Substitutions in a nanobody against bacterial ribosomal protein uS8

The target is the small ribosomal subunit protein uS8 from Bacteria, and the binder is a nanobody. Residues in both are numbered sequentially along the chains shown here.

Target sequence: MAVSDPIADMLTRIRNALKVRKAIVALPSSKMKMDILSILKKRGFIADFKEISKEGFKEIEIELKYESDGRTPVITETSRISKPGRRVYSKKDDIPRVMQGRGIIVMSTSKGIMSGDDAKKEGLGGEVLLKAW

Starting nanobody: QVQLQESGGGLVQAGGSLRLSCAASGTIYRIYYMGWYRQAPGKERELVASISDDGSTNYADSVKGRFTISRDNAKNTVYLQMNSLKPEDTAVYYCAVRGIEDPDDFPLKSYWGQGTQVTVSS

Folding the sequences together gives this model.
């Protein structure tokens, strides 16, 4: 089956893997996914990620993160916000907060993919890609 | 169980064209990549061209400008249009698919066709 929204697919694969307590999930690489995952790692939502080559295809392996009990995912929820066919944008002053700052917004701006907090500091608006907490 | 059905190989004169096709069937949840590899006698299998589910393509340097990969997502079929064929293109060409059968699968799995011979005579 083809994937029409690769970012939504990534979030779904992560959520499904967390539900069954997988340590790692793999998916096709793209620059956009790598940039998003960098932000998720920086904010502690995933343990790590790396790009690998398998048989000439570039893939990302994502190391998922659990609380100290080894069972409770660090990520409580993820939501795809802007989608192909229903784009969602925000001005610098309207960037929503997630869980009173305990979550994160990921945005696409004129200066690249960044967290909503960083976009606000840079004075940038942009497309609201996803949220997580 | 994923099954791959290849077609389109054969014998062709240098400068000629061939079109390979490969249809994927069976239990498939997601197909992330489809592609073509080739193996000439005494050589290792090499990537010729690949296409991802978003349409992004990758080509070996030796075939750029002569080969074109495309896919029909509705039919789960990948095509390789091979133009300006050279004797050096002679090889067994393998269809490959990377994906998963179940939503929970890790890692991605590779599925291979049986191969089809392409022979380019000078």
């Amino acid at each position: 089956m083809a994937v029409s929204d690769p970012i939504a697919d990534m979030l779904t694969r992560i959520r499904n893997a967390l539900k069954v307590r997988k340590a790692i999930v793999a998916l096709p690489s793209s620059k956009m996914k790598m940039d998003i995952l960098s932000i998720l790692k920086k904010r502690g939502f995933i343990a790590d990620f790396k790009e690998i080559s398998k048989e000439g295809f570039k893939e990302i392996e994502i190391e998922l993160k659990y609380e100290s009990d080894g069972r409770t995912p660090v990520i409580t929820e993820t939501s795809r916000i802007s989608k192909p066919g229903r784009r969602v944008y925000s001005k610098k002053d309207d960037i929503p907060r997630v869980m009173q700052g305990r979550g994160i917004i990921v945005m696409s701006t004129s200066k690249g993919i960044m967290s909503g907090d960083d976009a606000k500091k840079e004075g940038l608006g942009g497309e609201v890609l996803l949220k997580a907490w | 169980q994923v099954q791959l059905q290849e077609s389109g190989g054969g014998l062709v004169q240098a400068g000629g064209s061939l079109r390979l096709s490969c249809a994927a069937s069976g239990t498939i949840y997601r197909i992330y990549y489809m592609g073509w590899y080739r193996q000439a006698p005494g050589k290792e299998r090499e990537l010729v061209a690949s296409i991802s589910d978003d349409g992004s393509t990758n080509y070996a340097d030796s075939v750029k400008g002569r080969f074109t990969i495309s896919r029909d997502n509705a039919k789960n079929t990948v095509y390789l249009q091979m133009n300006s064929l050279k004797p050096e293109d002679t090889a067994v060409y393998y269809c490959a698919v990377r994906g998963i059968e179940d939503p929970d699968d890790f890692p991605l799995k590779s599925y291979w066709g049986q191969g089809t011979q392409v022979t380019v005579s000078s």

Every structure and every binding outcome in this talk comes from a structure prediction model; nothing was measured in an assay.

We began with p.Tyr29Phe, in CDR1. The variant was scored against the template, at this point the starting design, and its predicted binding was judged equivalent. Tyr29 had only grazed the target's Met1, and Phe29 made no lasting contact at all. A hydroxyl removed from a residue that did so little probably had little to cost. Elsewhere the binder's Tyr32 lost a hydrogen bond to the target's Arg13, while the backbone of Phe106 gained one to the same residue. The template stayed as it was.

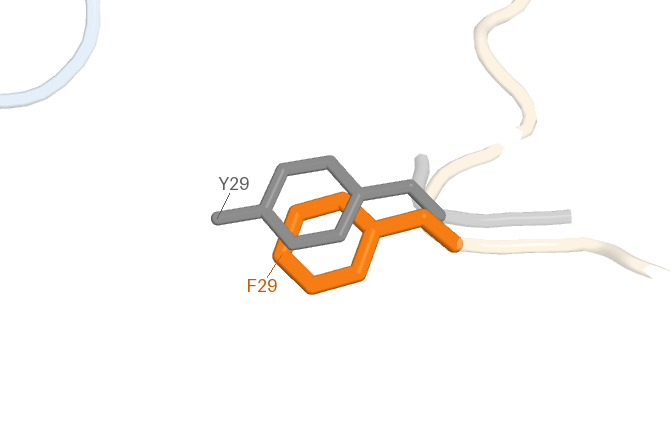
Close-up of p.Tyr29Phe, with the old side chain in gray and the new one in orange; no target residue lies close enough to be drawn. These views use one predicted model apiece and draw its polar contacts as dashes; some don't hold up in repeat predictions, and the text doesn't count them.

Next came p.Arg30Phe, one position along in CDR1. Relative to the template, predicted binding deteriorated sharply. Arg30 had formed a salt bridge with the target's Asp9. Phenylalanine carries no charge and cannot replace that pairing, which is the likely reason for the drop. The model no longer settled on a placement it trusted, so there were no new contacts to read. The substitution was dropped.

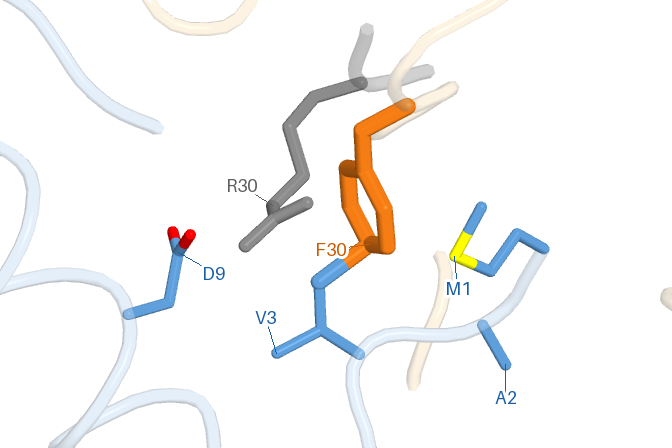
Close-up of p.Arg30Phe, with Met1, Ala2, Val3 and Asp9 of the target.

The following variant paired CDR1 with CDR3: p.Tyr33Met/Ile100Thr. Per the model, binding relative to the template moved upward. Tyr33 had packed against the target's Pro28 and Phe57 and hydrogen-bonded to the backbone of Lys58; Met33 kept only Phe57. Ile100 had packed on Arg13, which Thr100 merely brushed. Local contact therefore shrank, while the binder's Arg98 gained packing on Lys54 and Phe106 gained contact with Asn16. These shifts don't clearly explain the gain, and the pair was never separated. Both substitutions entered the template.

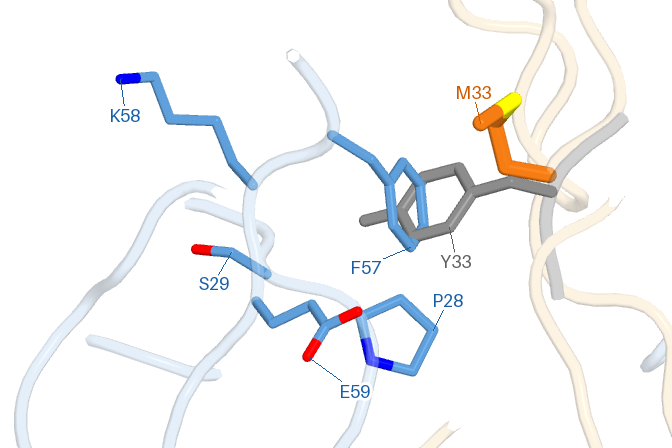
Close-up of p.Tyr33Met, with Pro28, Ser29, Phe57, Lys58 and Glu59 of the target.

On that template we looked at p.Tyr32Phe/Met34Trp, both in CDR1. Scored against the template, the variant was judged far worse in predicted binding. Tyr32 had packed on the target's Val3, Asp9 and Pro28 and hydrogen-bonded to Asp9, a bond phenylalanine's side chain cannot make. Met34 had no steady contact to lose. With no dependable pose for the variant, we could not say which substitution did the damage, or whether it took both. Neither was kept.

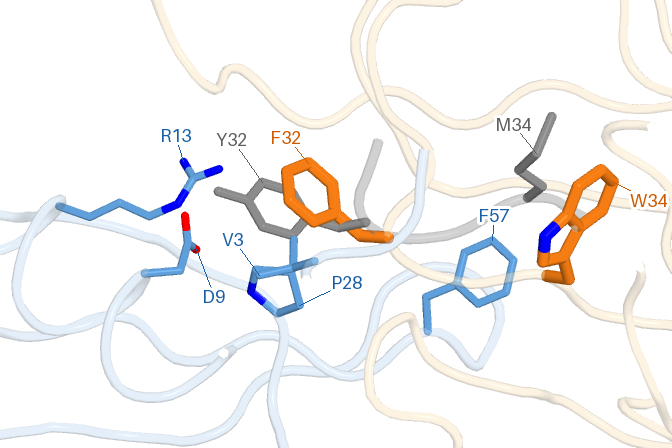
Close-up of p.Tyr32Phe/Met34Trp, with Val3, Asp9, Arg13, Pro28 and Phe57 of the target.

Then p.Met33His/Met34Trp, two neighbors in CDR1. Relative to the template, predicted binding persisted unchanged. Met33 had packed on the target's Phe57; His33 covered both Pro28 and Phe57. Trp34 reached Phe57 only lightly. Elsewhere, the binder's Arg98 picked up packing on Glu55 as Tyr37 let go of it. Those small trades may simply have balanced. The template did not change.

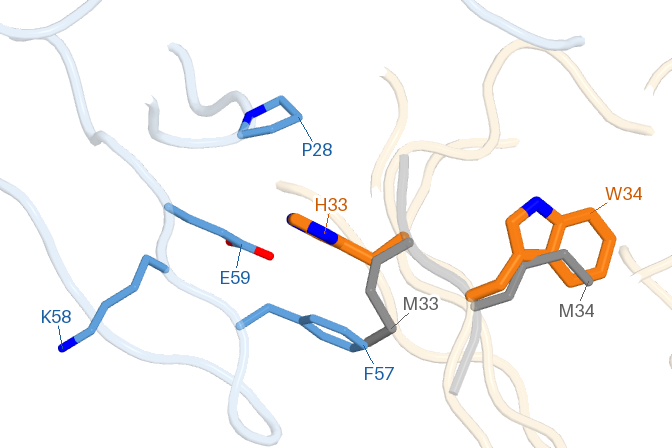
Close-up of p.Met33His/Met34Trp, with Pro28, Phe57, Lys58 and Glu59 of the target.

In CDR3 we turned to p.Phe106Thr. Per the model, binding relative to the template moved neither up nor down. Phe106 had packed on the target's Asn16, Ala17, Val20, Lys22 and Val25, and its backbone had bonded to Arg13 and Ala26. The smaller Thr106 gave up Asn16 and Val20 but kept the rest, including both backbone bonds. Those bonds do not rely on the side chain, which may be why the change was tolerated. Phe106 remained in the template.

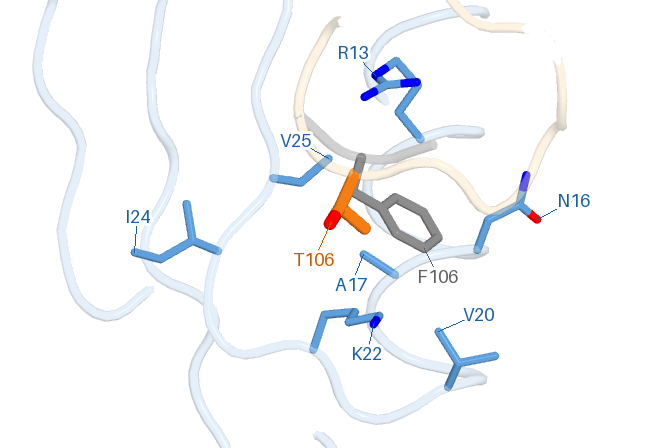
Close-up of p.Phe106Thr, with Arg13, Asn16, Ala17, Val20, Lys22, Ile24 and Val25 of the target.

The next variant was p.Tyr32Phe/Asp102Ser, joining CDR1 and CDR3. Scored against the template, its predicted binding was judged far worse. Tyr32 still had its packing on Val3, Asp9 and Pro28 and its hydrogen bond to Asp9, whereas Asp102 had no steady contact with the target. The contacts point toward position 32, but the pair was not split, and the variant gave no pose worth interpreting. The template stood.

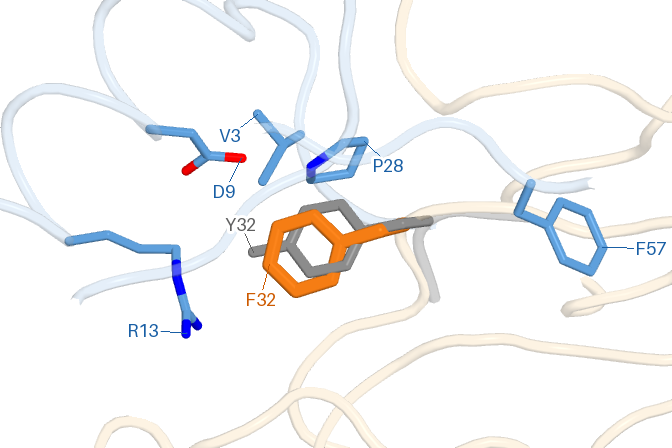
Close-up of p.Tyr32Phe, with Val3, Asp9, Arg13, Pro28 and Phe57 of the target.

In CDR2 we had p.Asp53Lys. Relative to the template, predicted binding deteriorated by a large margin. Asp53 had touched the target's Val3 and Pro28 only faintly, so the contacts alone don't account for such a drop. The substitution reverses the charge, and that is a plausible suspect, no more. The model could not place this variant with any assurance, and Asp53 was retained.

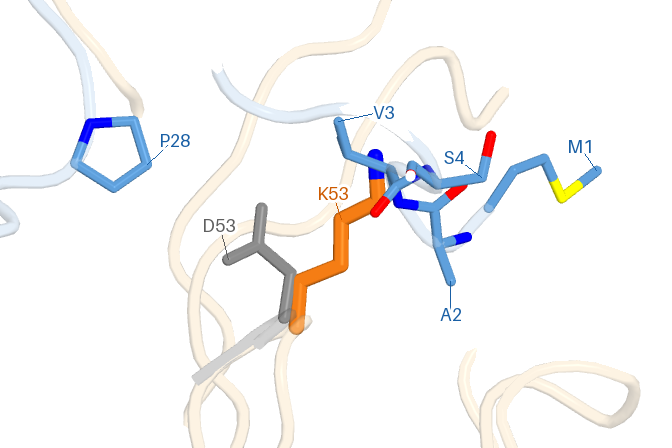
Close-up of p.Asp53Lys, laid onto the earlier design's pose, with Met1, Ala2, Val3, Ser4 and Pro28 of the target.

Back in CDR1, we took p.Ile31Lys/Tyr32Arg. Per the model, binding relative to the template moved far downward. Ile31 had skimmed the target's Met1, while Tyr32 had its packing and its hydrogen bond to Asp9. Two positive charges took the place of a greasy side chain and an aromatic one, probably a poor exchange beside Val3 and Pro28. The predicted complex lost its definition, and the two effects could not be told apart. We went on with the same template.

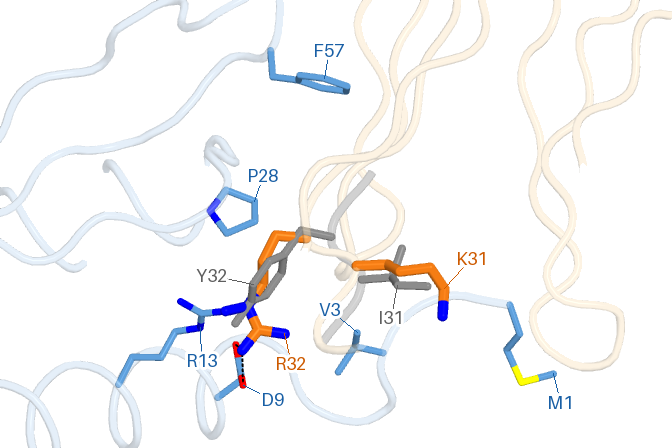
Close-up of p.Ile31Lys/Tyr32Arg, with Met1, Val3, Asp9, Arg13, Pro28 and Phe57 of the target.

After that came p.Ile31Pro/Phe106Leu. Scored against the template, the variant was judged far worse in predicted binding. Ile31 contributed only that light touch on Met1, and Phe106 its broad packing and backbone bonds to Arg13 and Ala26. Leucine is smaller than phenylalanine, but so is threonine, which position 106 had accepted. Proline stiffens the backbone, so Pro31 may have contributed; the pair leaves that open. Neither substitution was carried on.

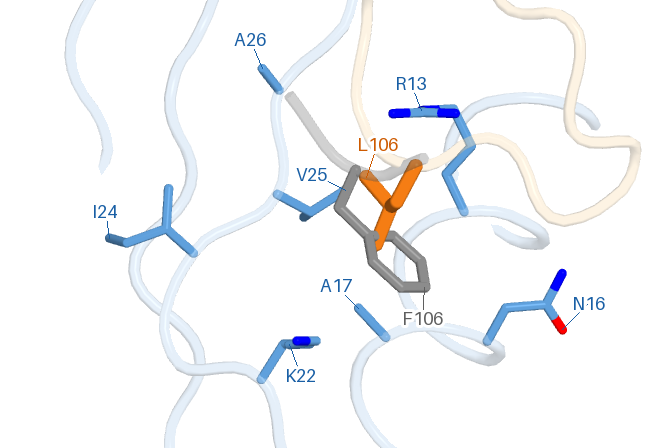
Close-up of p.Phe106Leu, laid onto the earlier design's pose, with Arg13, Asn16, Ala17, Lys22, Ile24, Val25 and Ala26 of the target.

Now p.Met34Trp, by itself. Relative to the template, predicted binding improved. Met34 had made no steady contact, and Trp34 only grazed the target's Phe57. The clearer change was at the binder's Asp53, which now packed on Pro28 and formed a salt bridge with the target's Lys33. That added pairing of opposite charges may underlie the gain. Trp34 joined the template, alongside Met33 and Thr100.

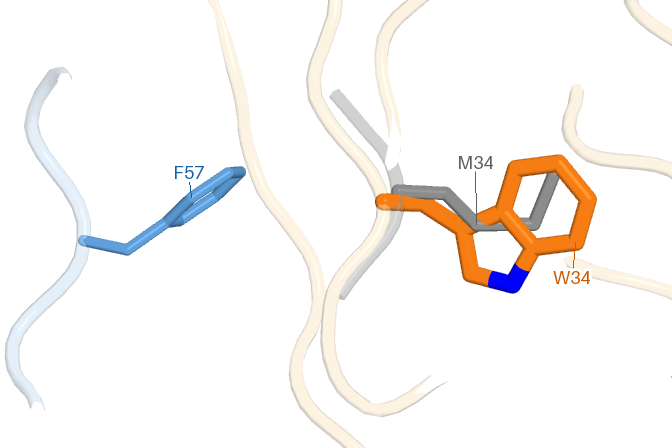
Close-up of p.Met34Trp, with Phe57 of the target.

With Trp34 in place, we examined p.Asp53Glu/Arg98Tyr. Per the model, binding relative to the template moved steeply downward. Asp53 had its new salt bridge with Lys33 and packing on Val3 and Pro28. Arg98, in CDR3, packed on the target's Lys54 and Phe57 and formed a salt bridge with Glu59. Glutamate keeps the negative charge, but tyrosine gives up the positive one, so losing the Glu59 pairing is a likely contributor, though not an isolated one. No reliable pose emerged, and both residues reverted.

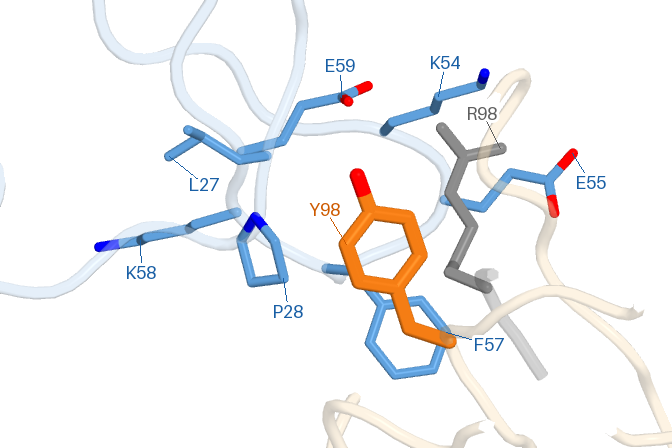
Close-up of p.Arg98Tyr, with Leu27, Pro28, Lys54, Glu55, Phe57, Lys58 and Glu59 of the target.

The variant after that was p.Tyr32Phe/Phe106Pro. Scored against the template, its predicted binding was judged far worse. Tyr32 now packed on Arg13 as well as Val3, Asp9 and Pro28, and still hydrogen-bonded to Asp9. Phe106 had its wide packing and its two backbone bonds. A rigid proline may have disturbed a position held partly through its backbone, but Phe32 changed at the same time. The model offered no firm placement, and the template was untouched.

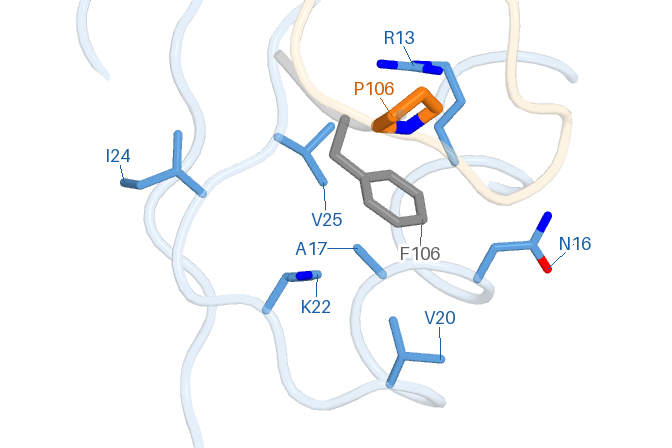
Close-up of p.Phe106Pro, laid onto the earlier design's pose, with Arg13, Asn16, Ala17, Val20, Lys22, Ile24 and Val25 of the target.

Next, p.Met33Gly/Asp53Glu. Relative to the template, predicted binding deteriorated. Met33 had packed on the target's Pro28, Phe57 and Glu59; Gly33, with no side chain to offer, barely met Phe57. Glu53 kept its packing on Val3 but lost Pro28 and the salt bridge with Lys33. Both sites lost contact, so the blame cannot be divided. Met33 and Asp53 stayed.

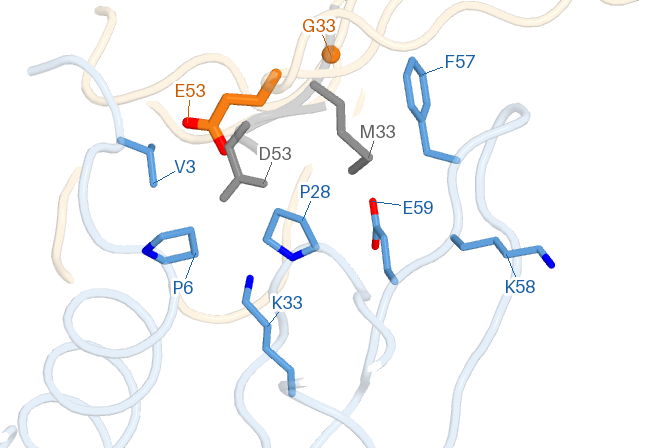
Close-up of p.Met33Gly/Asp53Glu, with Val3, Pro6, Pro28, Lys33, Phe57, Lys58 and Glu59 of the target.

In CDR3 again, p.Pro107Glu. Per the model, binding relative to the template moved upward. Pro107 had lightly touched the target's Ala26; Glu107 touched Ala26 and Arg13, just as lightly. A negative charge near the positive Arg13 could help, though such slight contact is thin evidence. Glu107 became part of the template.

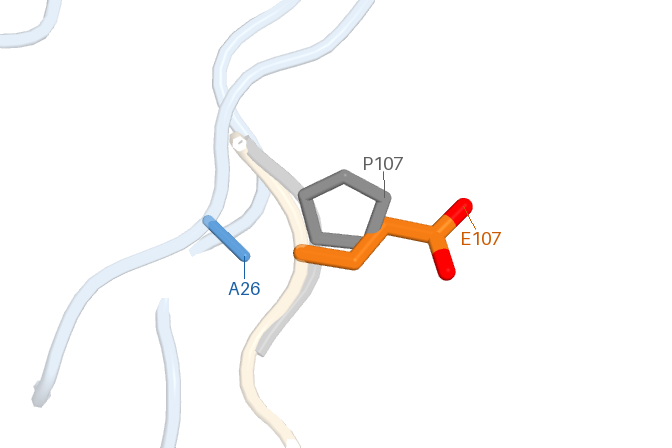
Close-up of p.Pro107Glu, with Ala26 of the target.

Then p.Tyr32Phe/Met33His. Scored against the template, the variant was judged better in predicted binding. Tyr32 had hydrogen-bonded to Asp9 and Arg13; Phe32 gave up both bonds but kept its packing on Arg13 and Pro28. His33 held the same three partners as Met33: Pro28, Phe57 and Glu59. The binder's Asp53 gained a backbone pairing with Val3 but lost its packing on Pro28. These trades do not fully explain the gain, nor why Phe32 fared well here after failing in three other pairs. Both substitutions were adopted.

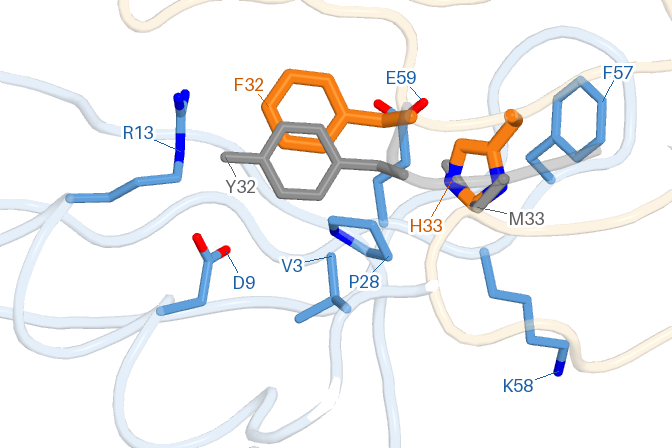
Close-up of p.Tyr32Phe/Met33His, with Val3, Asp9, Arg13, Pro28, Phe57, Lys58 and Glu59 of the target.

Finally, p.Leu108Asn, in CDR3. Relative to the template, predicted binding deteriorated. Leu108 had rested lightly on the target's Arg13, Ala26 and Glu59. Asn108 formed a hydrogen bond to Glu59, yet that did not compensate, perhaps because a polar side chain replaced a greasy one. Leu108 was kept.

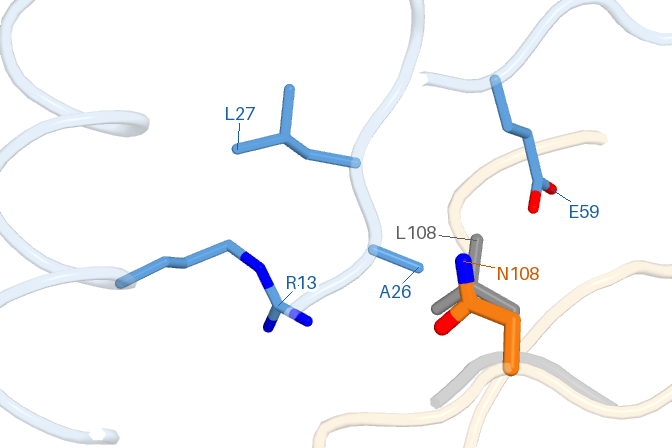
Close-up of p.Leu108Asn, with Arg13, Ala26, Leu27 and Glu59 of the target.

The overall best was therefore the p.Tyr32Phe/Met33His variant. It differs from the start by Phe32, His33, Trp34, Thr100 and Glu107, and its predicted binding is far better.

Final design: QVQLQESGGGLVQAGGSLRLSCAASGTIYRIFHWGWYRQAPGKERELVASISDDGSTNYADSVKGRFTISRDNAKNTVYLQMNSLKPEDTAVYYCAVRGTEDPDDFELKSYWGQGTQVTVSS

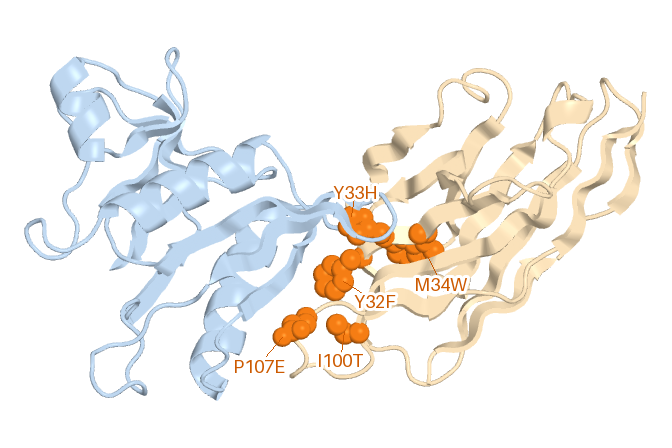
The whole final complex, with the target in pale blue, the binder in pale orange and the side chains that differ from the start as orange spheres.

So what does this target want from a binder, as far as the predictions go? They favor opposite charges at two places: a positive side chain at position 30 for the target's Asp9, and one at 98 for Glu59, although Arg98 was replaced only alongside another change. At position 53 they favor aspartate. Lysine did badly alone, and glutamate appeared only in two losing pairs.

Around the target's Pro28 and Phe57, position 33 wants a side chain with some surface. Histidine and methionine both served, while glycine sat in a losing pair. Tryptophan at 34 helped when tested alone. Position 32 is subtler: phenylalanine succeeded only beside His33, on a template already holding Trp34 and Glu107, so it is best treated as dependent on its surroundings.

In CDR3, position 106 tolerated threonine, while leucine and proline each failed in company. Position 108 favors greasy leucine over asparagine, and 107 favors glutamate over proline. The things to avoid, then, are losing the charge at 30, reversing it at 53, and assuming that a substitution that fails in one pairing will fail in all of them.